# Residue replacements in a minibinder against a DUF3368 protein

The target was a DUF3368 domain-containing protein from Chloroflexota.

Target sequence: MSAVSNASPLIALARIGRFTLLHDLFDYILVPVAVWQEVVAQGTDRPGSAECEAAADAGWLECQAIQDTWAATLLQAHLGPGESEVIVLARESSAEWLLMDDDLGRAYALRLGLPVKGTVGILVAASHAGLIQDLQEALDALRLEGFRISDHLYSRVLREARHAGLG

Starting binder sequence: QRERFTFFDWAAKNDPELAEFYERNGGYVAILVEDLRSVLTPEQFASLDIDPDAKAVDLDDLDFSDFSDETLQRIADKLMGR

Predicted starting complex, target first:
Amino acid sequence: MSAVSNASPLIALARIGRFTLLHDLFDYILVPVAVWQEVVAQGTDRPGSAECEAAADAGWLECQAIQDTWAATLLQAHLGPGESEVIVLARESSAEWLLMDDDLGRAYALRLGLPVKGTVGILVAASHAGLIQDLQEALDALRLEGFRISDHLYSRVLREARHAGLG
Amino acid sequence: QRERFTFFDWAAKNDPELAEFYERNGGYVAILVEDLRSVLTPEQFASLDIDPDAKAVDLDDLDFSDFSDETLQRIADKLMGR
Repeated sequence: MSAVSNASPLIALARIGRFTLLHDLFDYILVPVAVWQEVVAQGTDRPGSAECEAAADAGWLECQAIQDTWAATLLQAHLGPGESEVIVLARESSAEWLLMDDDLGRAYALRLGLPVKGTVGILVAASHAGLIQDLQEALDALRLEGFRISDHLYSRVLREARHAGLG
Repeated sequence: QRERFTFFDWAAKNDPELAEFYERNGGYVAILVEDLRSVLTPEQFASLDIDPDAKAVDLDDLDFSDFSDETLQRIADKLMGR
């Protein structure tokens, strides 16, 4: 199961020390050049930089240039370079998932029929797979690091996790 | 008790395909503001009080309490490309 990731999920999971969930859930991660430059090349000593380099060295994350630069240019009328290239790369690679937190990028991906998960969705999937023992602790760690999670989303995902765990 | 209507809760009761889509996407669904404009009257759209600069919004940040099931279904259909 493969995924193409934008910068935000990589950085957010790195900040809470759970970057390897990406490997456990998706087997293989692609990142476009714009995302690699944001997280690794321009993110020296920041969360996600060392983690992406280690994942690439280990062979489960790859930086891959898009081919259809015209499509990315058209998307950049509305989206940042990272989001634009994630969408294009996901189509070119037939990736099963896009990993993205930005509302506009997610909305465009959904309009194009591309499945998308955000960082909260990744943690929920990890909890369902038994990779996280305490989903609330992980969500609280994200909030402590400045990741915005609405109160209604926080409450709903924890309520649903309790029902699944009890059922 | 429950203080706020959510599009998620409406989808769980009324549109099983959309409810499954919510679940696959981690419980979070965003829609383009232009798509909302395309299926709502100007009065309905204005009632949502969306930030004028926003181009997309989380559906569950919006208050649909006064919207008919027919209107909510039009939003769902637009979101799902139906």

All structures and effects on binding were computed rather than measured, and are best read as plausible estimates.

## N25Y+A56P

Predicted binding was reduced for N25Y+A56P, so the starting design remained the parent sequence. The binder's Asn25, in helix 2, had hydrogen-bonded to the backbone of target Val116, while Ala56, in strand 2, had rested on target Asp103 and Leu104. The mutant could not be placed reliably. Tyrosine may have been too large to keep the hydrogen bond, or proline may have distorted the strand.

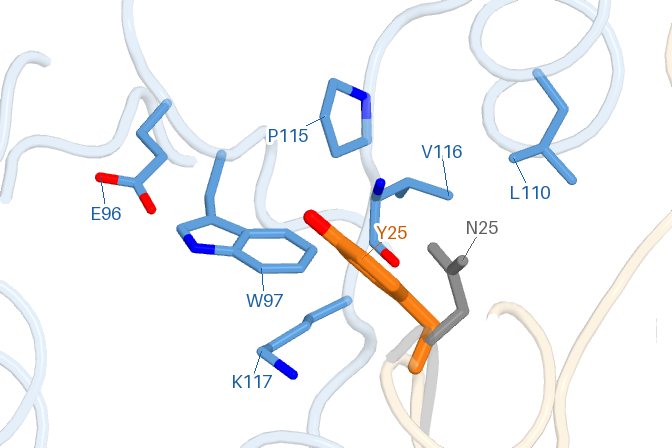
N25Y overlaid on the earlier pose near target Val116 and Lys117, with the old side chain gray, the new one orange and target residues blue. The close-ups each come from a single predicted structure, whose polar contacts are dashed; the text goes by what most predictions agree on, which may be fewer bonds.

## F8Y+A30S

The modelled interaction got stronger with F8Y+A30S, which became the parent sequence. In binder helix 1, Tyr8 lay against target Arg156 as phenylalanine had. In strand 1, Ser30 kept alanine's contact with target Asp103 and added a hydrogen bond to it. A small hydroxyl donor suits a nearby carboxylate, although neither replacement was tested alone.

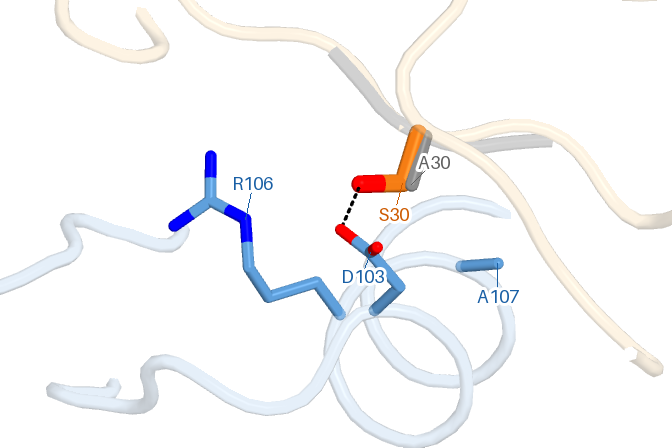
A30S beside target Asp103, Arg106 and Ala107.

## Y28Q+A56I

Y28Q+A56I was expected to be a much weaker binder. The binder's loop residue Tyr28 had contacted target Arg106 and Leu153, with a backbone hydrogen bond to Arg106. No dependable arrangement emerged for the mutant. Glutamine removed the ring, while branched isoleucine may have overfilled alanine's place against target Asp103 and Leu104.

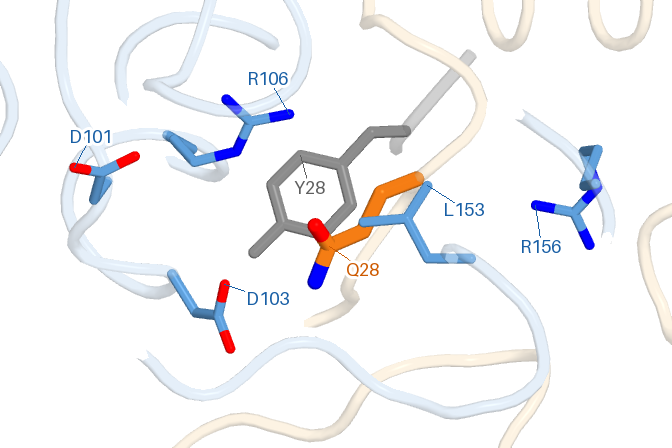
Y28Q among target Asp103, Arg106 and Leu153.

## F21L+L32F

F21L+L32F improved predicted binding and was carried forward. In binder strand 1, Phe32 retained leucine's contacts with target Ala107, Tyr108 and Arg111 and also reached Leu104. Leu21, in helix 2, stayed against target Leu110, now joined by binder Leu79, and binder Asn25 settled against target Val116. Together, the replacements probably covered this largely nonpolar surface more fully.

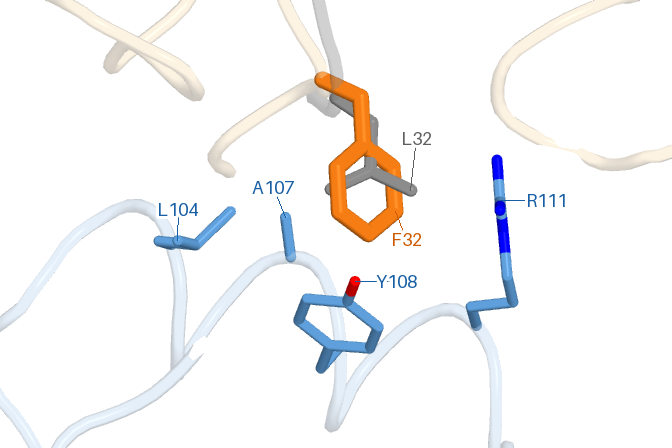
L32F with target Leu104, Ala107, Tyr108 and Arg111.

## Y28F+F32N+D58I+L62M

With Y28F+F32N+D58I+L62M, the modelled interaction became far weaker, and the binder's placement was uncertain. Exchanging Phe32 for small, polar asparagine plausibly sacrificed the packing around target Tyr108. The other replacements could also have contributed, though binder Tyr28 lost only its hydroxyl, Asp58 had merely grazed target Asp103, and Leu62 had made no lasting contact.

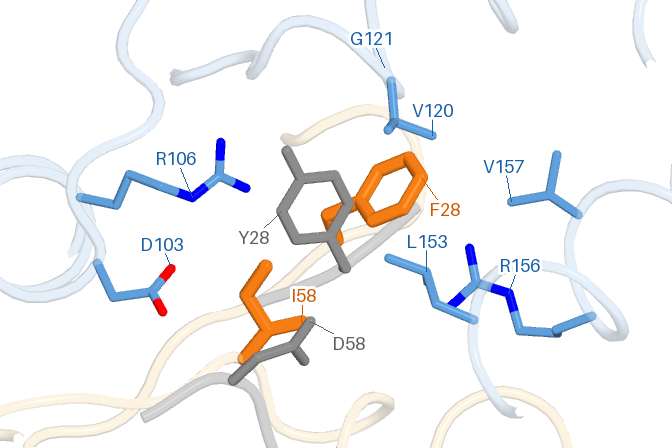
Y28F and D58I near target Asp103, Arg106 and Leu153.

## Y28S+D63S

Predicted binding was essentially unchanged by Y28S+D63S, and the parent sequence was kept. Binder Ser28 gave up the ring's packing but preserved the backbone hydrogen bond to target Arg106, suggesting that the ring was dispensable. Loop position 63 had no steady partner before or after. Elsewhere, binder Glu3 lost its salt bridge to target Arg159.

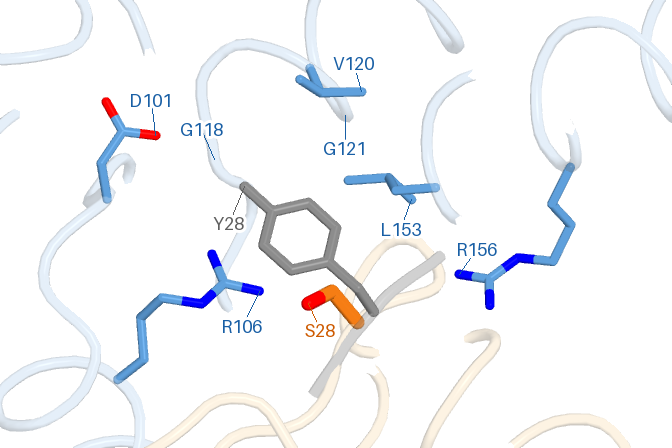
Y28S beside target Arg106, Leu153 and Arg156.

## K55A+D61L

The loop replacements K55A+D61L gave what was expected to be a weaker binder. Ala55 still met target Leu104, as lysine had. Binder Asp61, however, had formed a salt bridge with target Arg148 and a hydrogen bond with Ser150. Leucine could make neither and only brushed Ser150, making it the likelier cause.

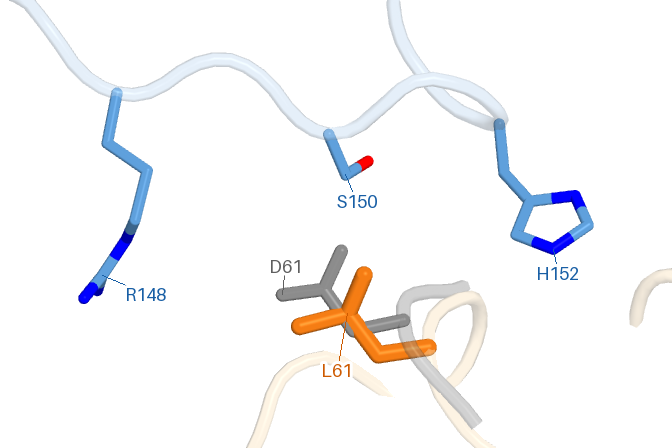
D61L with target Arg148, Ser150 and His152.

## L21R+V57L+D61Y+L79R

L21R+V57L+D61Y+L79R sharply reduced predicted binding and left no trustworthy model of the complex. Binder Leu21 and Leu79, the latter in helix 5, had both touched target Leu110, a nonpolar partner presumably ill suited to arginines. Tyr61 also lacked the charge that had paired with target Arg148. Val57, in binder strand 2, had made only slight contact.

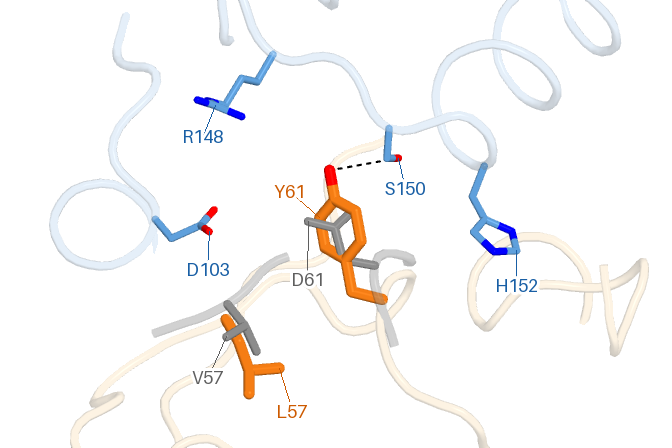
D61Y and V57L near target Asp103, Arg148 and Ser150.

## D9E+R24M+Y28R+K55G

The modelled interaction stayed about the same with D9E+R24M+Y28R+K55G, which was not adopted. Binder Glu9 preserved aspartate's salt bridge to target Arg159, and position 24 remained peripheral. Arg28 kept the backbone bond to target Arg106 and gained a salt bridge to Asp103 and a hydrogen bond to the Asp101 backbone. Those gains may have been offset by repulsion from Arg106 and by Gly55 scarcely reaching target Leu104.

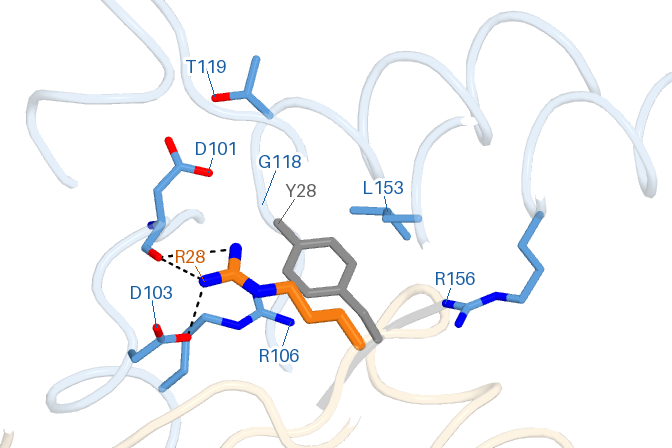
Y28R among target Asp101, Asp103 and Arg106.

## D9E+S30I

Predicted binding fell with D9E+S30I. Binder Ile30 touched target Asp103, Arg106 and Ala107 but lacked serine's hydrogen bond to Asp103, and binder Ala56 lost its packing there. Glu9 now hardly reached target Arg159. Since D9E had been tolerated in the previous mutant, the bulkier, nonpolar residue at position 30 was the more probable cause.

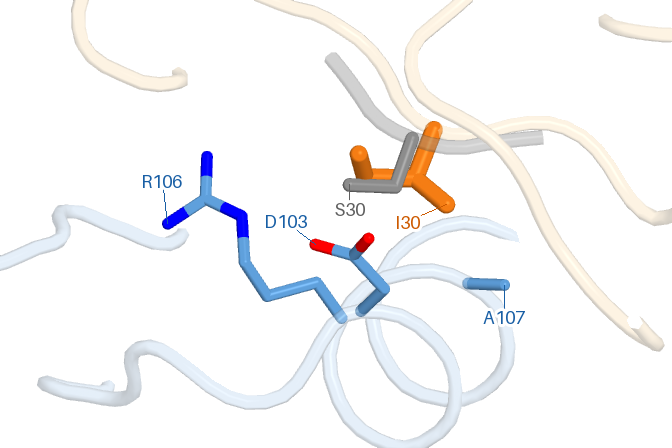
S30I beside target Asp103, Arg106 and Ala107.

## G27A+A56I

A far weaker binder was predicted from G27A+A56I. Ala27 kept the binder loop's backbone hydrogen bond to target Arg156, and Ile56 still lay on target Asp103 and Leu104. Binder Ser30, however, lost both its hydrogen bond and its packing with Asp103. Both mutants containing A56I fared very poorly, suggesting that isoleucine crowded this site, though it was never tested alone.

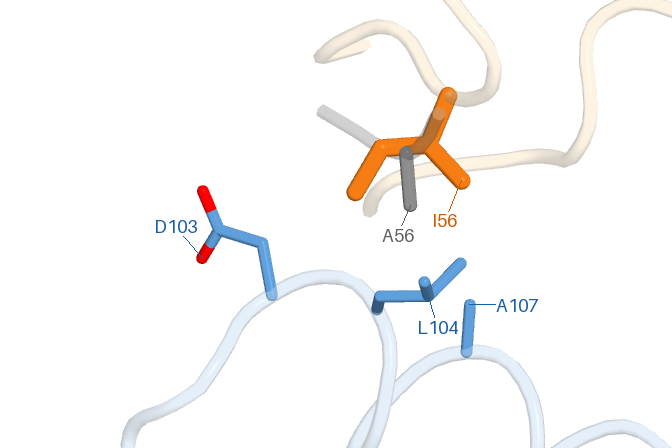
A56I with target Asp103, Leu104 and Ala107.

## D9S+L21F

D9S+L21F made the modelled interaction much weaker. In binder helix 1, Ser9 lost aspartate's salt bridge to target Arg159. Phe21 still touched target Leu110, but binder Leu79 and Asn25 lost their packing against target Leu110 and Val116, respectively. Those contacts had appeared with F21L+L32F, so leucine may have let its neighbors approach more closely.

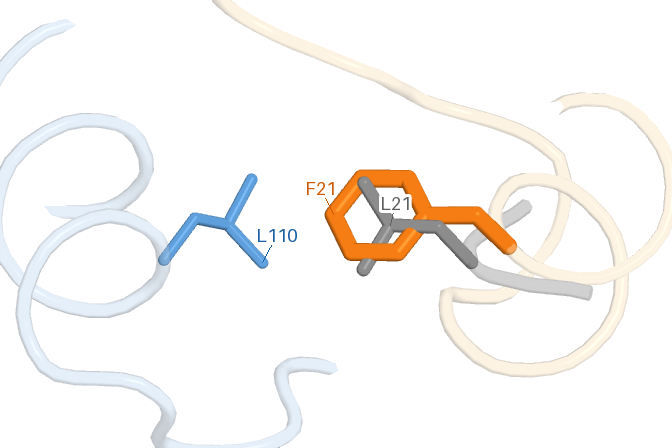
L21F beside target Leu110.

## D9S+G26R

Predicted binding was greatly reduced by D9S+G26R. The binder's loop position 26 only skimmed target Lys117 and Gly121, whether glycine or arginine, and Ser9 again lost the bridge to target Arg159. That recurrence pointed to a need for negative charge at position 9, although replacing a flexible glycine could also have been costly.

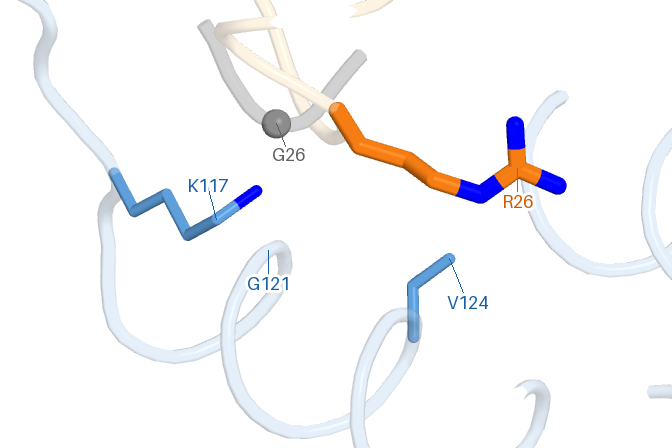
G26R near target Lys117, Gly121 and Val124.

## N25P+F32L

N25P+F32L was expected to be a weaker binder, and it shifted on the target. Pro25 could not donate asparagine's hydrogen bond to the target's Val116 backbone and lay against Val124 and His128 instead. Binder Leu32 kept target Ala107 and Tyr108 but lost Leu104 and Arg111. A new salt bridge from binder Glu23 to target Lys117 apparently did not compensate.

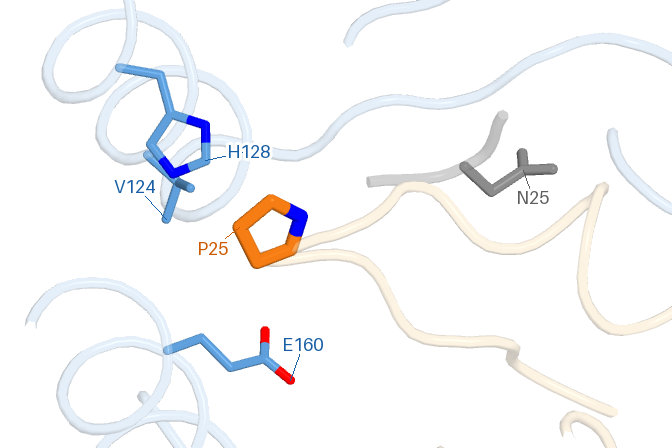
N25P near target Val124 and His128, with the old binder overlaid on the new pose.

## R4P+Y28S+V29I+V57A

R4P+Y28S+V29I+V57A strengthened the modelled interaction and became the parent sequence. Binder Pro4 rested on target His152 as arginine had, Ser28 kept the backbone bond to target Arg106 without tyrosine's packing, and positions 29 and 57 remained marginal. Binder Asp58 even approached the like-charged target Asp103. These contacts did not explain the improvement.

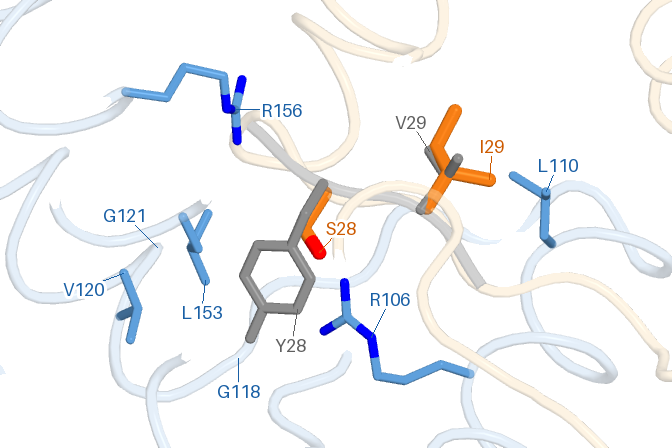
Y28S and V29I near target Arg106, Leu110 and Leu153.

## S28N+I29K

With S28N+I29K, predicted binding dropped steeply. Binder Asn28 bonded to the backbone of target Arg106, replacing the bond made by Ser28's own backbone. Whereas Ile29 had brushed target Arg106 and Leu110, Lys29 brought a probably repulsive positive charge near Arg156. The hydrogen bond from binder Asn25 to target Val116 also switched from side chain to backbone.

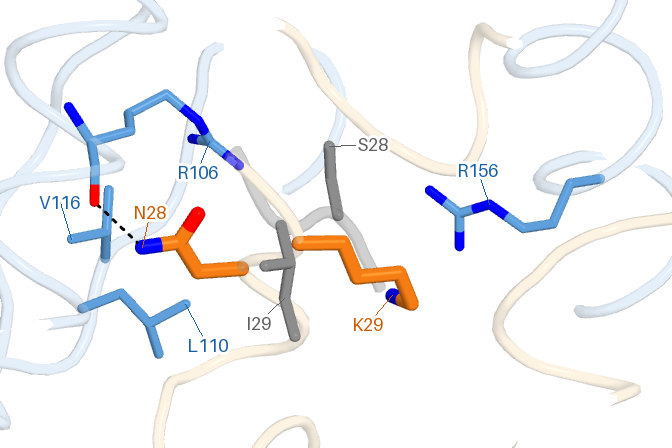
S28N and I29K among target Arg106, Leu110 and Arg156.

## L21K+D35A

L21K+D35A was expected to bind far more weakly and had no well-defined position on the target. Lysine put a charge where binder Leu21 had met target Leu110, while alanine removed the carboxylate through which Asp35, in binder helix 3, had paired with target Arg111. Either could have been responsible.

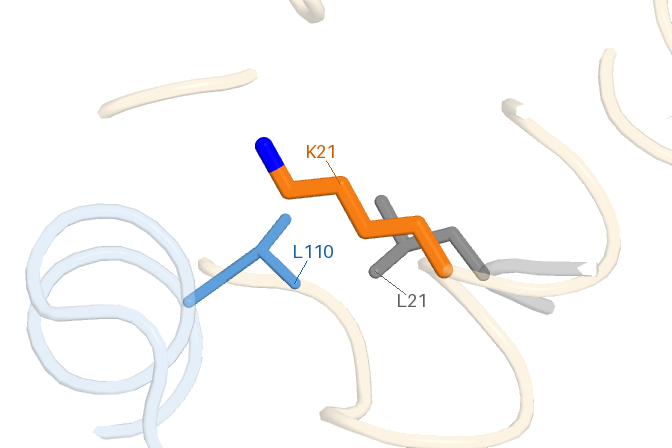
L21K overlaid on the earlier pose beside target Leu110.

## Y8I+A56K+A57E+D58E

The modelled interaction got much weaker with Y8I+A56K+A57E+D58E, and the new contacts could not be assigned reliably. Isoleucine removed the binder ring that had lain on target Arg156 and Glu160. In binder strand 2, Lys56 may have been too long, and the glutamates may have been repelled by target Asp103.

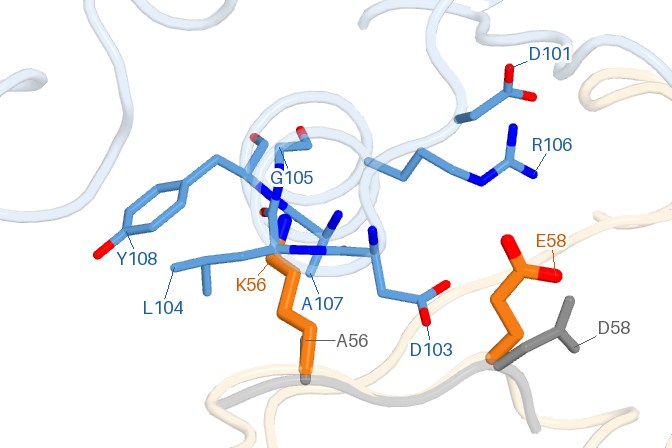
A56K and D58E overlaid on the earlier pose near target Asp103 and Leu104.

## The final design and the target's preferences

The best design carried R4P+F8Y+F21L+Y28S+V29I+A30S+L32F+V57A and was expected to be a far stronger binder than the starting sequence.

Final binder sequence: QREPFTFYDWAAKNDPELAELYERNGGSISIFVEDLRSVLTPEQFASLDIDPDAKAADLDDLDFSDFSDETLQRIADKLMGR

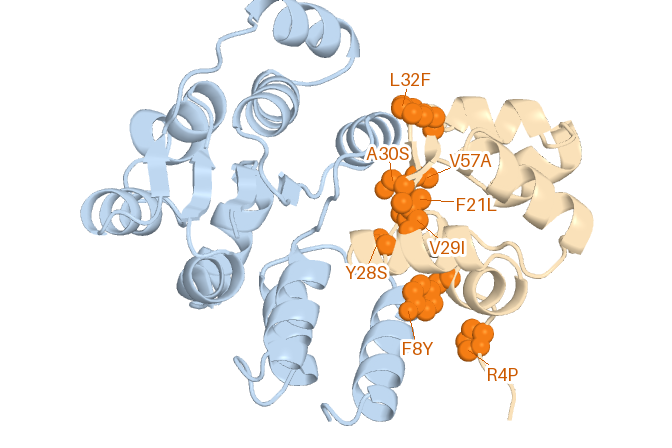
The final complex, with the target pale blue, the binder pale orange and side chains that differ from the start as orange spheres.

Because every mutant combined replacements, preferences at single positions remained inferences. The predictions favored nonpolar cover for the target helix spanning Leu104 to Arg111, with phenylalanine at binder position 32 and leucines at 21 and 79. Beside target Asp103 they favored small residues, namely a hydrogen-bonding Ser30 and Ala56.

Around this core, the favored binders paired Asp9, Asp35 and Asp61 with target Arg159, Arg111 and Arg148, respectively. They kept an aromatic ring at position 8 against target Arg156, and Asn25 bonded to the target's Val116 backbone. The loop backbone at 27 and 28 bonded to target Arg156 and Arg106, with no need for a ring at 28.

The predictions disfavored binders with bulk at 30 or 56, a smaller residue at 32, positive charge at 21, 29 or 79, or neutral residues in place of the acids at 9, 35 and 61.